# Shaping a nanobody against a DUF1905 protein

The target is a DUF1905 domain-containing protein, and the sequence used here may cover just one domain of it. The binding site spans several strands and the neighbouring loops, mixing aromatic side chains with polar and charged ones.

Target sequence: MSYRFEGKLWRWTGDAPASWIFITLPAEVAFAIKCASENRRAWGSVAIQARIGTTAWRTSLFPDKASGGYLLPVKAAVRKAENLGEGDVTEVEVSL

Starting nanobody (VHH): QVQLQESGGGLVQAGGSLRLSCTTSGFTSDLAAMSWFRQAPGEEREFVGAIRLFNGSTYYADSVKGRFTISRDNAKNTFYLQMNSLKTEDTAVYYCAASTQDRFSAPVTEDYPYWGQGTQVTVSS

In silico complex, binder last:
């Protein structure tokens, strides 16, 4: 299953051992992914393949209580390769 | 580049406590989780517990819930495993490991590309 959407990059401000940048999945996409993954972990992440532009990578979607859906971490190597920064909007493809 | 090293292992009597440390370097937002595993002689490596790196959420194997606690000090690049109410069956080599994935429903060693060298914990009766 593959899902495409637009998302905005934003910075995690909590205490963490590195700097995380996320895209919050749209609610309808997050719900579809939760159902398709048969996610049985109430607090669990979902292993996915992500693609932005020409860059694909494996990562996990993290549950987000604020939105009721998922956060996609966009690692530094991807941001550098695709010339993306905090506040930018980009198209994302997520595959289970 | 990603490095992990355990310390703090030793001999302890049953019912006692011990704190292990995992000193890290090279952690980036590419990593999702740090986990503790253990391996008793003749056994496969067993998941003990994990911490999600960005927010510090913790998860434990049933066999150690309520007795073991994972914590961290990000300023010191160090994670801890506090082990209380130790039993002889807790005797093992303890490893810290890091993964780019956060899959706690069925943690497997193959998800962890980065490992420490291990530290021996021996619980005597």
């Amino acid at each position: 299953m593959s899902y495409r959407f637009e998302g905005k990059l934003w910075r995690w401000t909590g205490d963490a051992p590195a700097s995380w940048i996320f895209i919050t999945l749209p609610a309808e996409v997050a719900f579809a992914i939760k159902c398709a993954s048969e996610n049985r972990r109430a607090w669990g992440s979902v292993a996915i393949q992500a693609r932005i532009g020409t860059t694909a990578w494996r990562t996990s979607l993290f549950p987000d209580k604020a939105s009721g859906g998922y956060l996609l971490p966009v690692k530094a190597a991807v941001r550098k390769a695709e010339n993306l920064g905090e506040g930018d909007v980009t198209e994302v493809e997520v595959s289970l | 580049q990603v490095q992990l090293q355990e310390s703090g292992g030793g001999l302890v009597q049953a019912g006692g406590s011990l704190r292990l440390s995992c000193t890290t370097s090279g952690f980036t937002s590419d990593l999702a989780a740090m986990s503790w595993f253990r391996q008793a002689p003749g056994e496969e490596r067993e998941f003990v517990g994990a911490i999600r790196l960005f927010n510090g959420s913790t998860y434990y194997a049933d066999s150690v819930k309520g007795r073991f606690t994972i914590s961290r000090d990000n300023a010191k690049n160090t994670f801890y495993l506090q082990m209380n109410s130790l039993k002889t069956e807790d005797t093992a080599v303890y490893y810290c490991a890091a993964s780019t994935q956060d899959r706690f429903s069925a943690p497997v060693t193959e998800d962890y590309p980065y490992w420490g060298q291990g530290t021996q914990v021996t619980v005597s009766s």

Residues are numbered sequentially along each chain, not by an antibody scheme. At the start, the binder's CDR1 meets target S19, W20 and K75, while CDR2 lies against target W12, P17, W20, F22, W43 and F62. CDR3 reaches a patch including target W43, S45 and S60, and framework residues R72 and N74 hydrogen-bond to target D15.

Every structure and binding effect here is computed from a predicted complex, with nothing measured. Each trial modifies the running best, initially the starting nanobody, and is compared with it.

## 1. D102A

D102A, in CDR3, is predicted to be strongly deleterious. The aspartate rests against target F62 and forms backbone hydrogen bonds with target S45 and S60, whereas the alanine variant has no reliable bound pose. Alanine has the same backbone groups, so the side chain may be what holds this stretch of loop in position. The substitution is dropped.

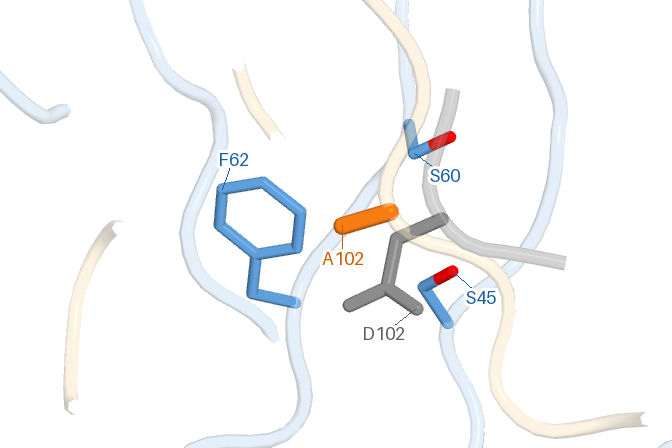
D102A laid onto the earlier pose near target S45, S60 and F62, with the old side chain gray, the new one orange and target residues blue. Throughout, dashed lines are the polar contacts of just the one model drawn; the discussion ignores those that don't recur across predictions.

## 2. D102L

With D102L, the nanobody is far less likely to bind, by the model. Leucine is closer to aspartate in size and could in principle cover target F62, yet the complex becomes uncertain again. Since neither a small nor a larger nonpolar group serves, polarity probably matters beside target S45 and S60. The aspartate stays.

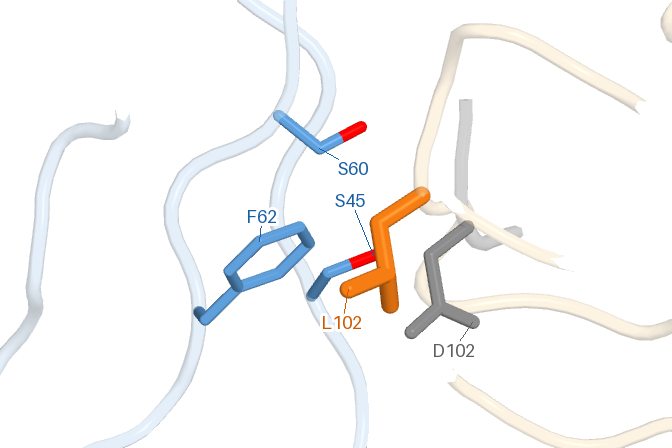
D102L overlaid on the earlier pose, with target S45, S60 and F62.

## 3. T28I/D102L/F104S

The combination T28I/D102L/F104S is predicted to be very harmful. In CDR1, T28 only grazes target A18 and W20, while in CDR3, F104 leans on target W43, a ring contact that serine cannot reproduce. The variant cannot be placed with confidence and is discarded. D102L is highly damaging alone, so this says little about the other two substitutions.

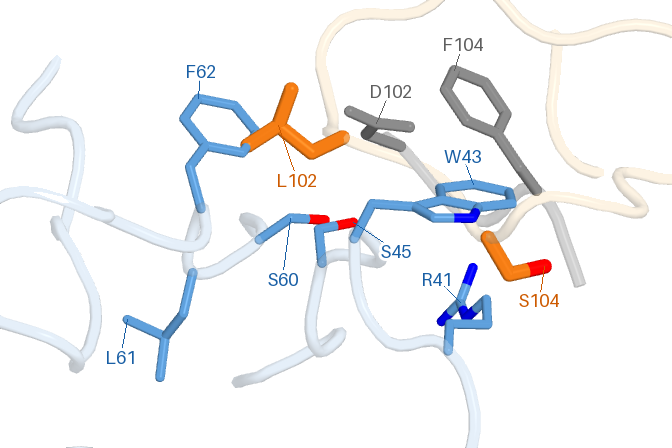
D102L and F104S on the earlier pose, near target W43, S45, S60 and F62.

## 4. L53F

L53F, in CDR2, makes the modelled interaction weaker. Leucine sits against target P17 and W20, and with phenylalanine the binding geometry is no longer dependable. Aromatic rings often pair well with proline and tryptophan, but this spot may suit a smaller, branched side chain. Leucine is retained.

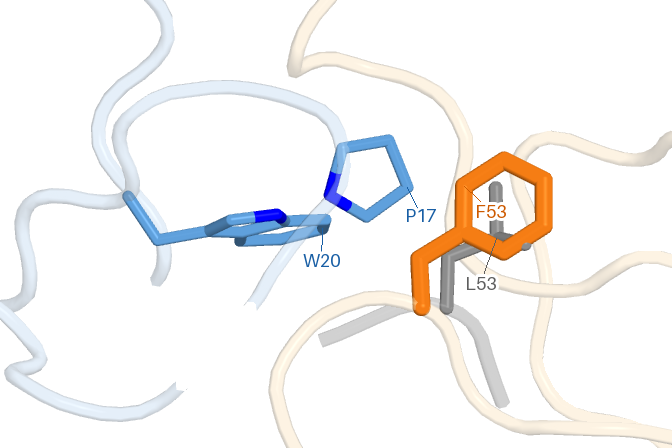
L53F beside target P17 and W20.

## 5. F27M

The CDR1 substitution F27M is predicted to be deleterious. The phenylalanine makes only glancing contact with target A18, yet methionine leaves the pose in doubt. Such a light contact does not explain the result, though the ring might help shape CDR1. The starting nanobody remains the running best.

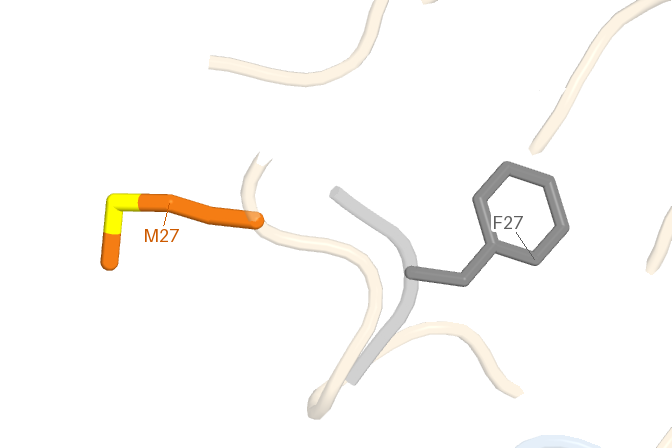
F27M on the earlier pose, with no target residue near enough to draw.

## 6. R52L/R103F/F104D

Together, R52L/R103F/F104D are predicted to be neutral. In CDR2, R52 skims target W43, S45, F62 and P63, while its leucine replacement settles on F62. In CDR3, position 103 leaves target A47 to lie against target W43 and make a backbone hydrogen bond with target S60. Binder position 104 gives up W43 for a salt bridge with target R58.

The pose shifts as well. Binder Q101 reaches target W20 and binder D102 pairs with target K75, but CDR1 residues S29 and D30 lose their hold on target S19, W20 and K75. Gains and losses appear to cancel, and the set is not carried forward.

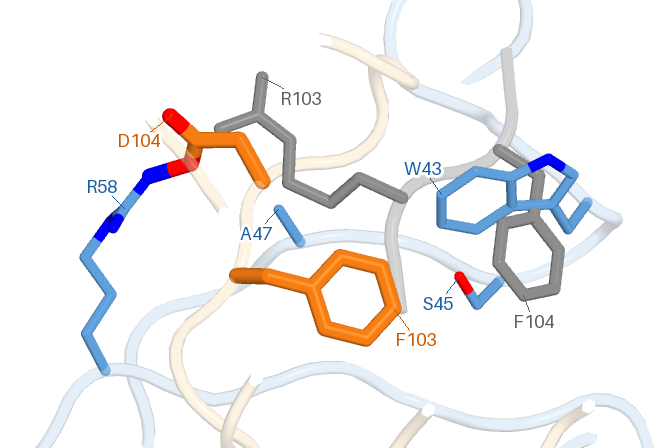
R103F and F104D near target W43, S45, A47 and R58, with the old binder laid onto the new pose.

## 7. A32L

A32L, in CDR1, is predicted to be beneficial. Alanine hardly reaches target F62, whereas leucine presses against both F62 and target P73. The longer nonpolar side chain plausibly fills spare room over these strand residues.

Nearby, binder S29 and L31 gain backbone hydrogen bonds to target W20, and binder D30 bonds to the backbone of target A76. In CDR3, R103 and S105 lose contact with target A47 and R41, respectively. The A32L variant becomes the running best.

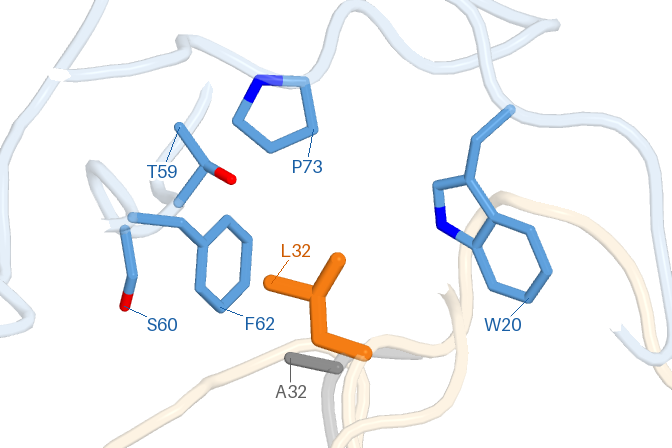
A32L among target W20, T59, S60, F62 and P73.

## 8. T28I/D102L/F104S

On the A32L background, T28I/D102L/F104S makes the modelled interaction much weaker. As before, it alters a peripheral CDR1 threonine, removes the aspartate beside target S45 and S60, and takes a ring away from target W43. No trustworthy pose emerges. The extra packing from binder L32 evidently cannot compensate, and the set is dropped.

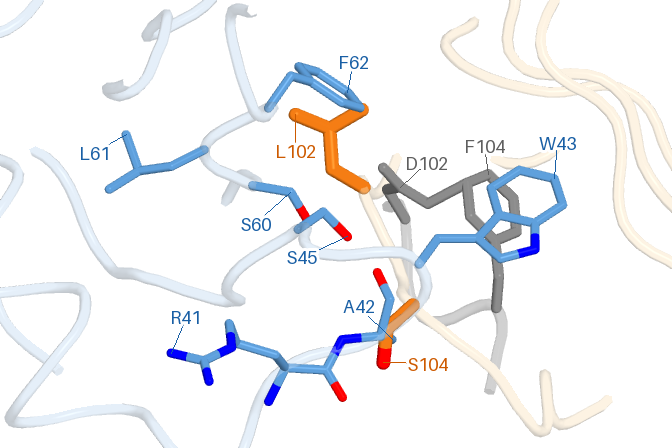
D102L and F104S superimposed on the earlier pose, with target W43, S45, S60 and F62.

## 9. D102L

D102L alone, now alongside L32, is predicted to be strongly deleterious. In the running best, the aspartate still engages target S45, S60 and F62, and leucine again leaves the docking unresolved. This substitution could by itself account for the previous outcome, and it is not kept.

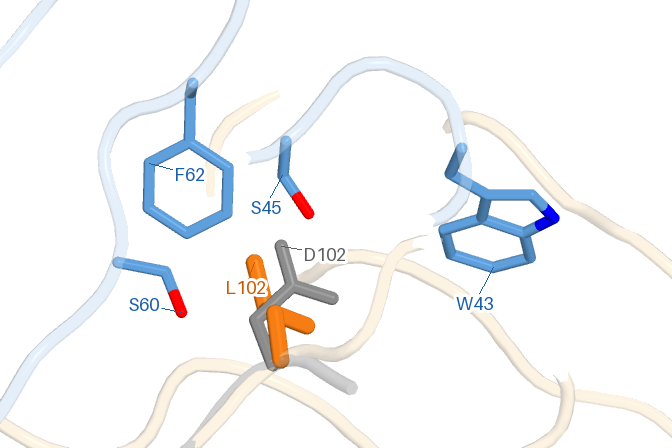
D102L on the earlier pose, beside target W43, S45, S60 and F62.

## 10. F54V/D102I/F104L

A nanobody carrying F54V/D102I/F104L is much less likely to bind, by the model. In CDR2, F54 nestles among target W12, W20, F22 and F62, an aromatic cluster that valine is probably too short to span. The set also puts a nonpolar residue at binder position 102 and removes the F104 ring from target W43. The resulting pose is uncertain, and the blame cannot be divided. The running best stands.

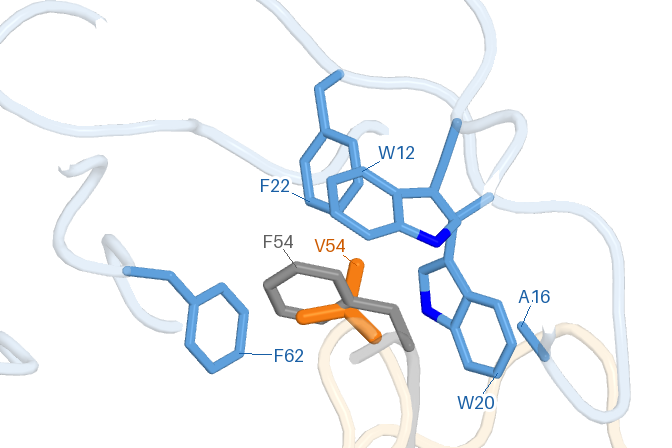
F54V laid onto the earlier pose, among target W12, A16, W20, F22 and F62.

## 11. T28L

T28L is predicted to be harmful. The CDR1 threonine brushes target A18 and W20, while leucine finds no lasting partner. Its neighbour S29 loses both a hydrogen bond to the backbone of target S19 and contact with target W20, although binder R103 regains target A47. The cost may come from disturbing CDR1, and threonine stays.

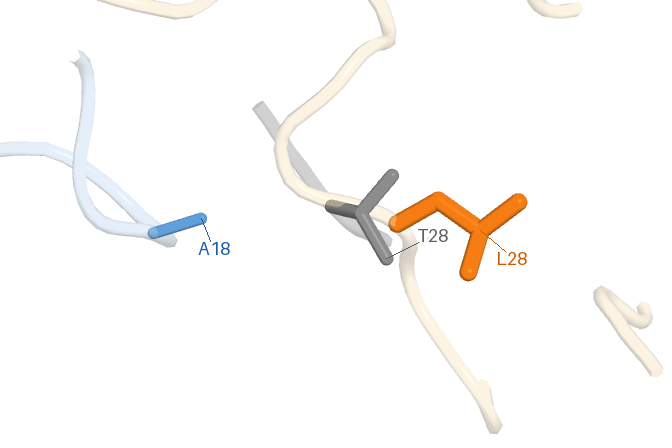
T28L near target A18.

## 12. F54L

The modelled interaction gets much weaker with F54L. Phenylalanine contacts target W12, W20, F22 and F62 and makes a backbone hydrogen bond to W12, but the leucine variant has no convincing placement. This time position 54 is tested alone, and the result suggests that being hydrophobic is not enough. The cluster seems to need a flat ring's shape and reach, so F54 remains.

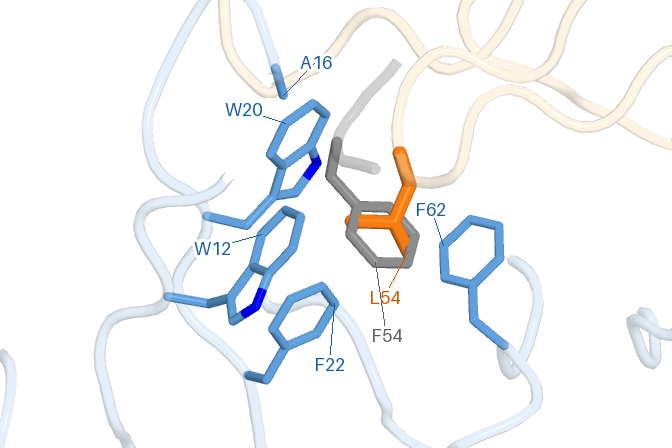
F54L surrounded by target W12, A16, W20, F22 and F62.

## 13. A106P

A106P, in CDR3, is predicted to be helpful. Neither alanine nor proline makes sustained contact with the target, so the effect looks indirect. Proline restricts the backbone and may steady a useful loop shape: binder Q101 now lies against target T59 and hydrogen-bonds to target S60, while binder D102 gains packing against target S45.

In exchange, binder D30 and L31 lose their hydrogen bonds to target A76 and W20, and binder A50 parts from target W43. A106P joins A32L in the running best.

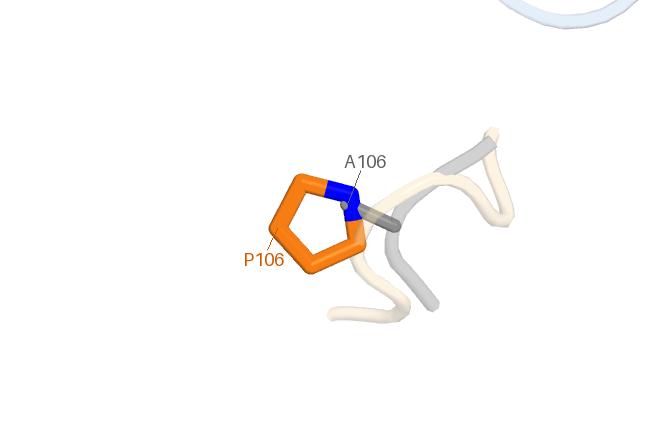
A106P, with no target residue close enough to be shown.

## 14. S29G

S29G leaves the nanobody far less likely to bind, by the model. The CDR1 serine hydrogen-bonds to the backbone of target S19 and touches target W20. Glycine removes the side chain and adds flexibility, either of which might explain why the pose becomes unreliable in this background. The variant is set aside.

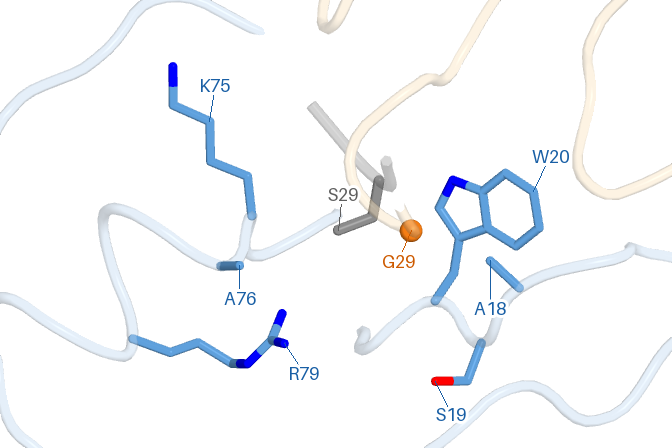
S29G near target S19, W20, K75 and A76.

## 15. S29F/Q101T/F104T

S29F/Q101T/F104T is predicted to be highly deleterious. It puts a bulky ring where serine bonds to target S19, shortens the CDR3 side chain that reaches target T59 and S60, and removes the phenylalanine lying on target W43. The model gives no firm arrangement for the complex. Any of these changes could contribute, and none is kept.

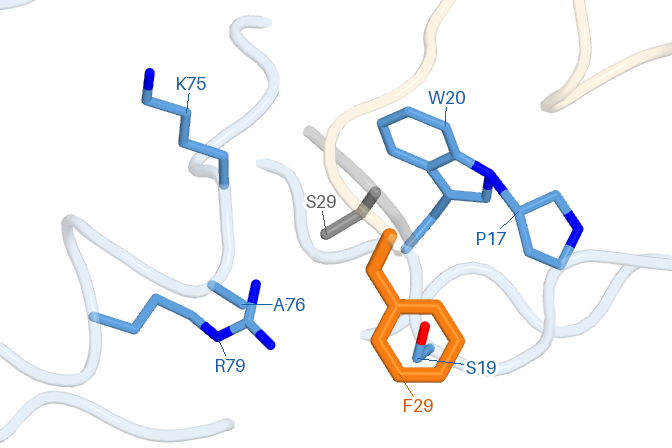
S29F with target P17, S19, W20 and K75.

## 16. L53Y

With L53Y, the modelled interaction becomes much weaker. Tyrosine keeps the contact with target W20 but loses leucine's contact with target P17. Framework N74 also stops packing against target D15 and A16, and binder Q101 against target T59, although binder L31 recovers its backbone hydrogen bond to W20.

Both aromatic replacements at position 53 have now fared poorly, suggesting that a ring fits badly against the target loop around P17. Leucine stays.

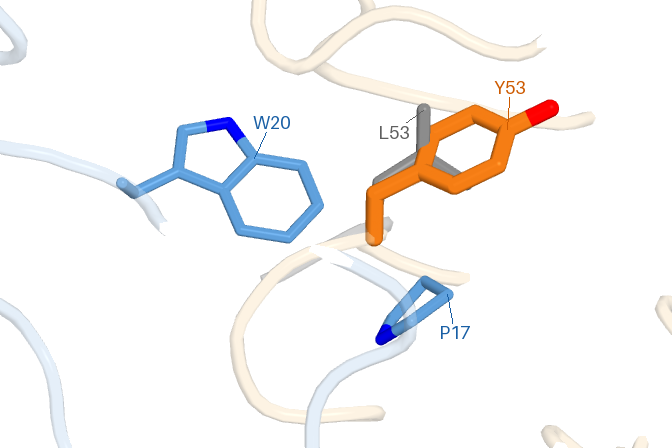
L53Y next to target P17 and W20.

## 17. S29G/S57I/P107S

S29G/S57I/P107S makes the nanobody more likely to bind, by the model. Glycine gives up serine's contacts with target S19 and W20 and only grazes target K75. In CDR2, S57 lightly touches target W43, while isoleucine has no consistent partner. CDR3 position 107 has none before or after.

Elsewhere, binder F27 comes to rest on target P17, and binder R52 gains a hydrogen bond to target S45. Binder L32 loses target P73, and binder D102 loses packing against target W43 and its backbone hydrogen bond to S45.

S29G alone is predicted to be very harmful in this same background, so S57I, P107S or both apparently change its effect. Their contacts do not reveal how. All three substitutions enter the running best.

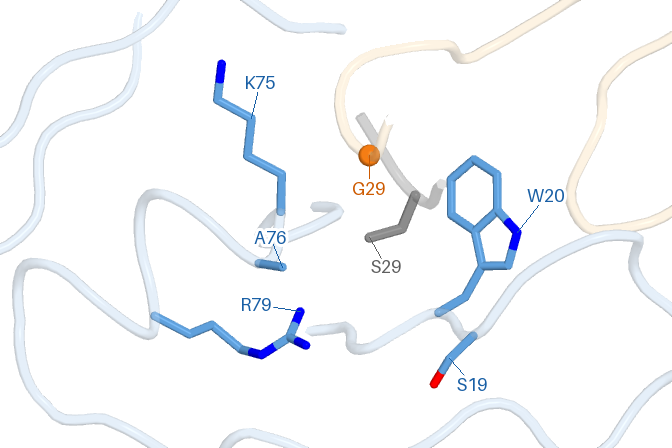
S29G beside target S19, W20, K75, A76 and R79.

## 18. A50S/R52Y/T100N

The set A50S/R52Y/T100N is predicted to be very harmful. In the running best, CDR2 residue A50 sits against target W43, while R52 hydrogen-bonds to target S45 and lies along target F62 and P63. CDR3 residue T100 scarcely meets target T59.

The variant has no well-defined pose. Tyrosine may lack arginine's flexible reach, and serine may suit the tryptophan less than alanine does, but neither effect is isolated. The set is discarded.

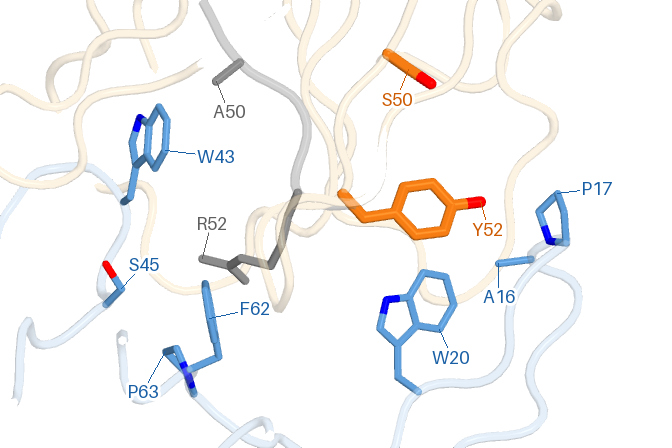
R52Y and A50S near target W20, W43, S45, F62 and P63.

## 19. F27V/F54W/R103F

F27V/F54W/R103F makes the modelled interaction far weaker. Valine loses the contact that binder F27 makes with target P17. Tryptophan at position 54 keeps the aromatic cluster and the backbone hydrogen bond to target W12, but no longer meets target L71. R103F removes a positive charge close to target R58, yet trades packing on target A47 for a faint touch on target S60.

Binder L53 also loses target P17, and framework R72 and N74 lose their hydrogen bonds to target D15. Releasing that target loop may explain the outcome, though no single substitution can be blamed. The running best is unchanged.

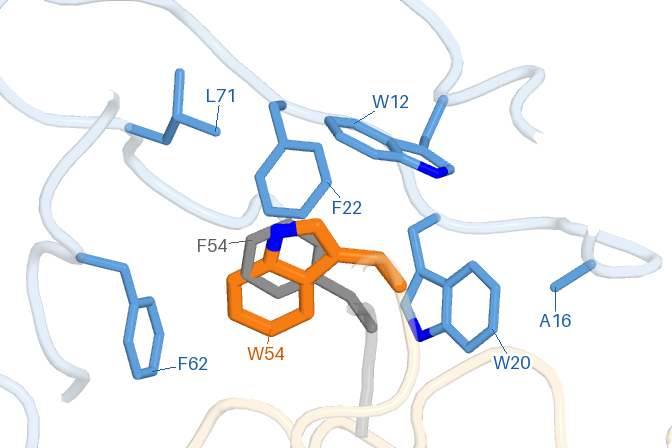
F54W among target W12, W20, F22, F62 and L71.

## The final design and what this target wants

The overall best design comes from trial 17 and carries S29G/A32L/S57I/A106P/P107S. Its interface is confidently predicted, and it is far more likely to bind than the starting nanobody, by the model.

Final sequence: QVQLQESGGGLVQAGGSLRLSCTTSGFTGDLLAMSWFRQAPGEEREFVGAIRLFNGITYYADSVKGRFTISRDNAKNTFYLQMNSLKTEDTAVYYCAASTQDRFSPSVTEDYPYWGQGTQVTVSS

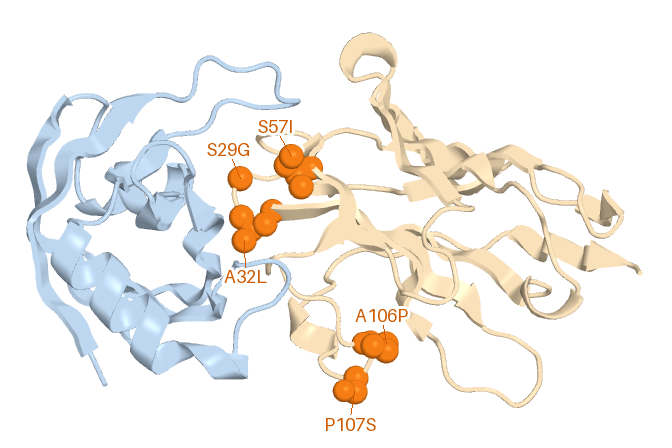
The whole final complex, with the target pale blue, the binder pale orange and side chains that differ from the start as orange spheres.

The predictions favor carefully sized hydrophobic groups against the target's aromatic surface. Binder position 54 does best with phenylalanine among target W12, W20, F22, F62 and L71. Leucine at binder position 53 fits target P17 and W20, and leucine at position 32 covers target W20, S60 and F62. Binder F47, A50, Y59 and F104 gather around target W43, though none is tested alone.

Beside target S45 and S60, the predictions favor polar partners, most clearly aspartate at binder position 102, with binder R52 and Q101 adding hydrogen bonds. They also appear to favor keeping hold of the target loop from D15 to P17, through binder F27, L53, R72 and N74. Proline at binder position 106 helps without a direct contact, perhaps by shaping CDR3.

The binder substitutions to avoid, by the model, are nonpolar residues at 102, leucine at 54, aromatic rings at 53, methionine at 27 and leucine at 28. Glycine at 29 is disfavored alone but favored together with S57I and P107S, so those three are best treated as a set.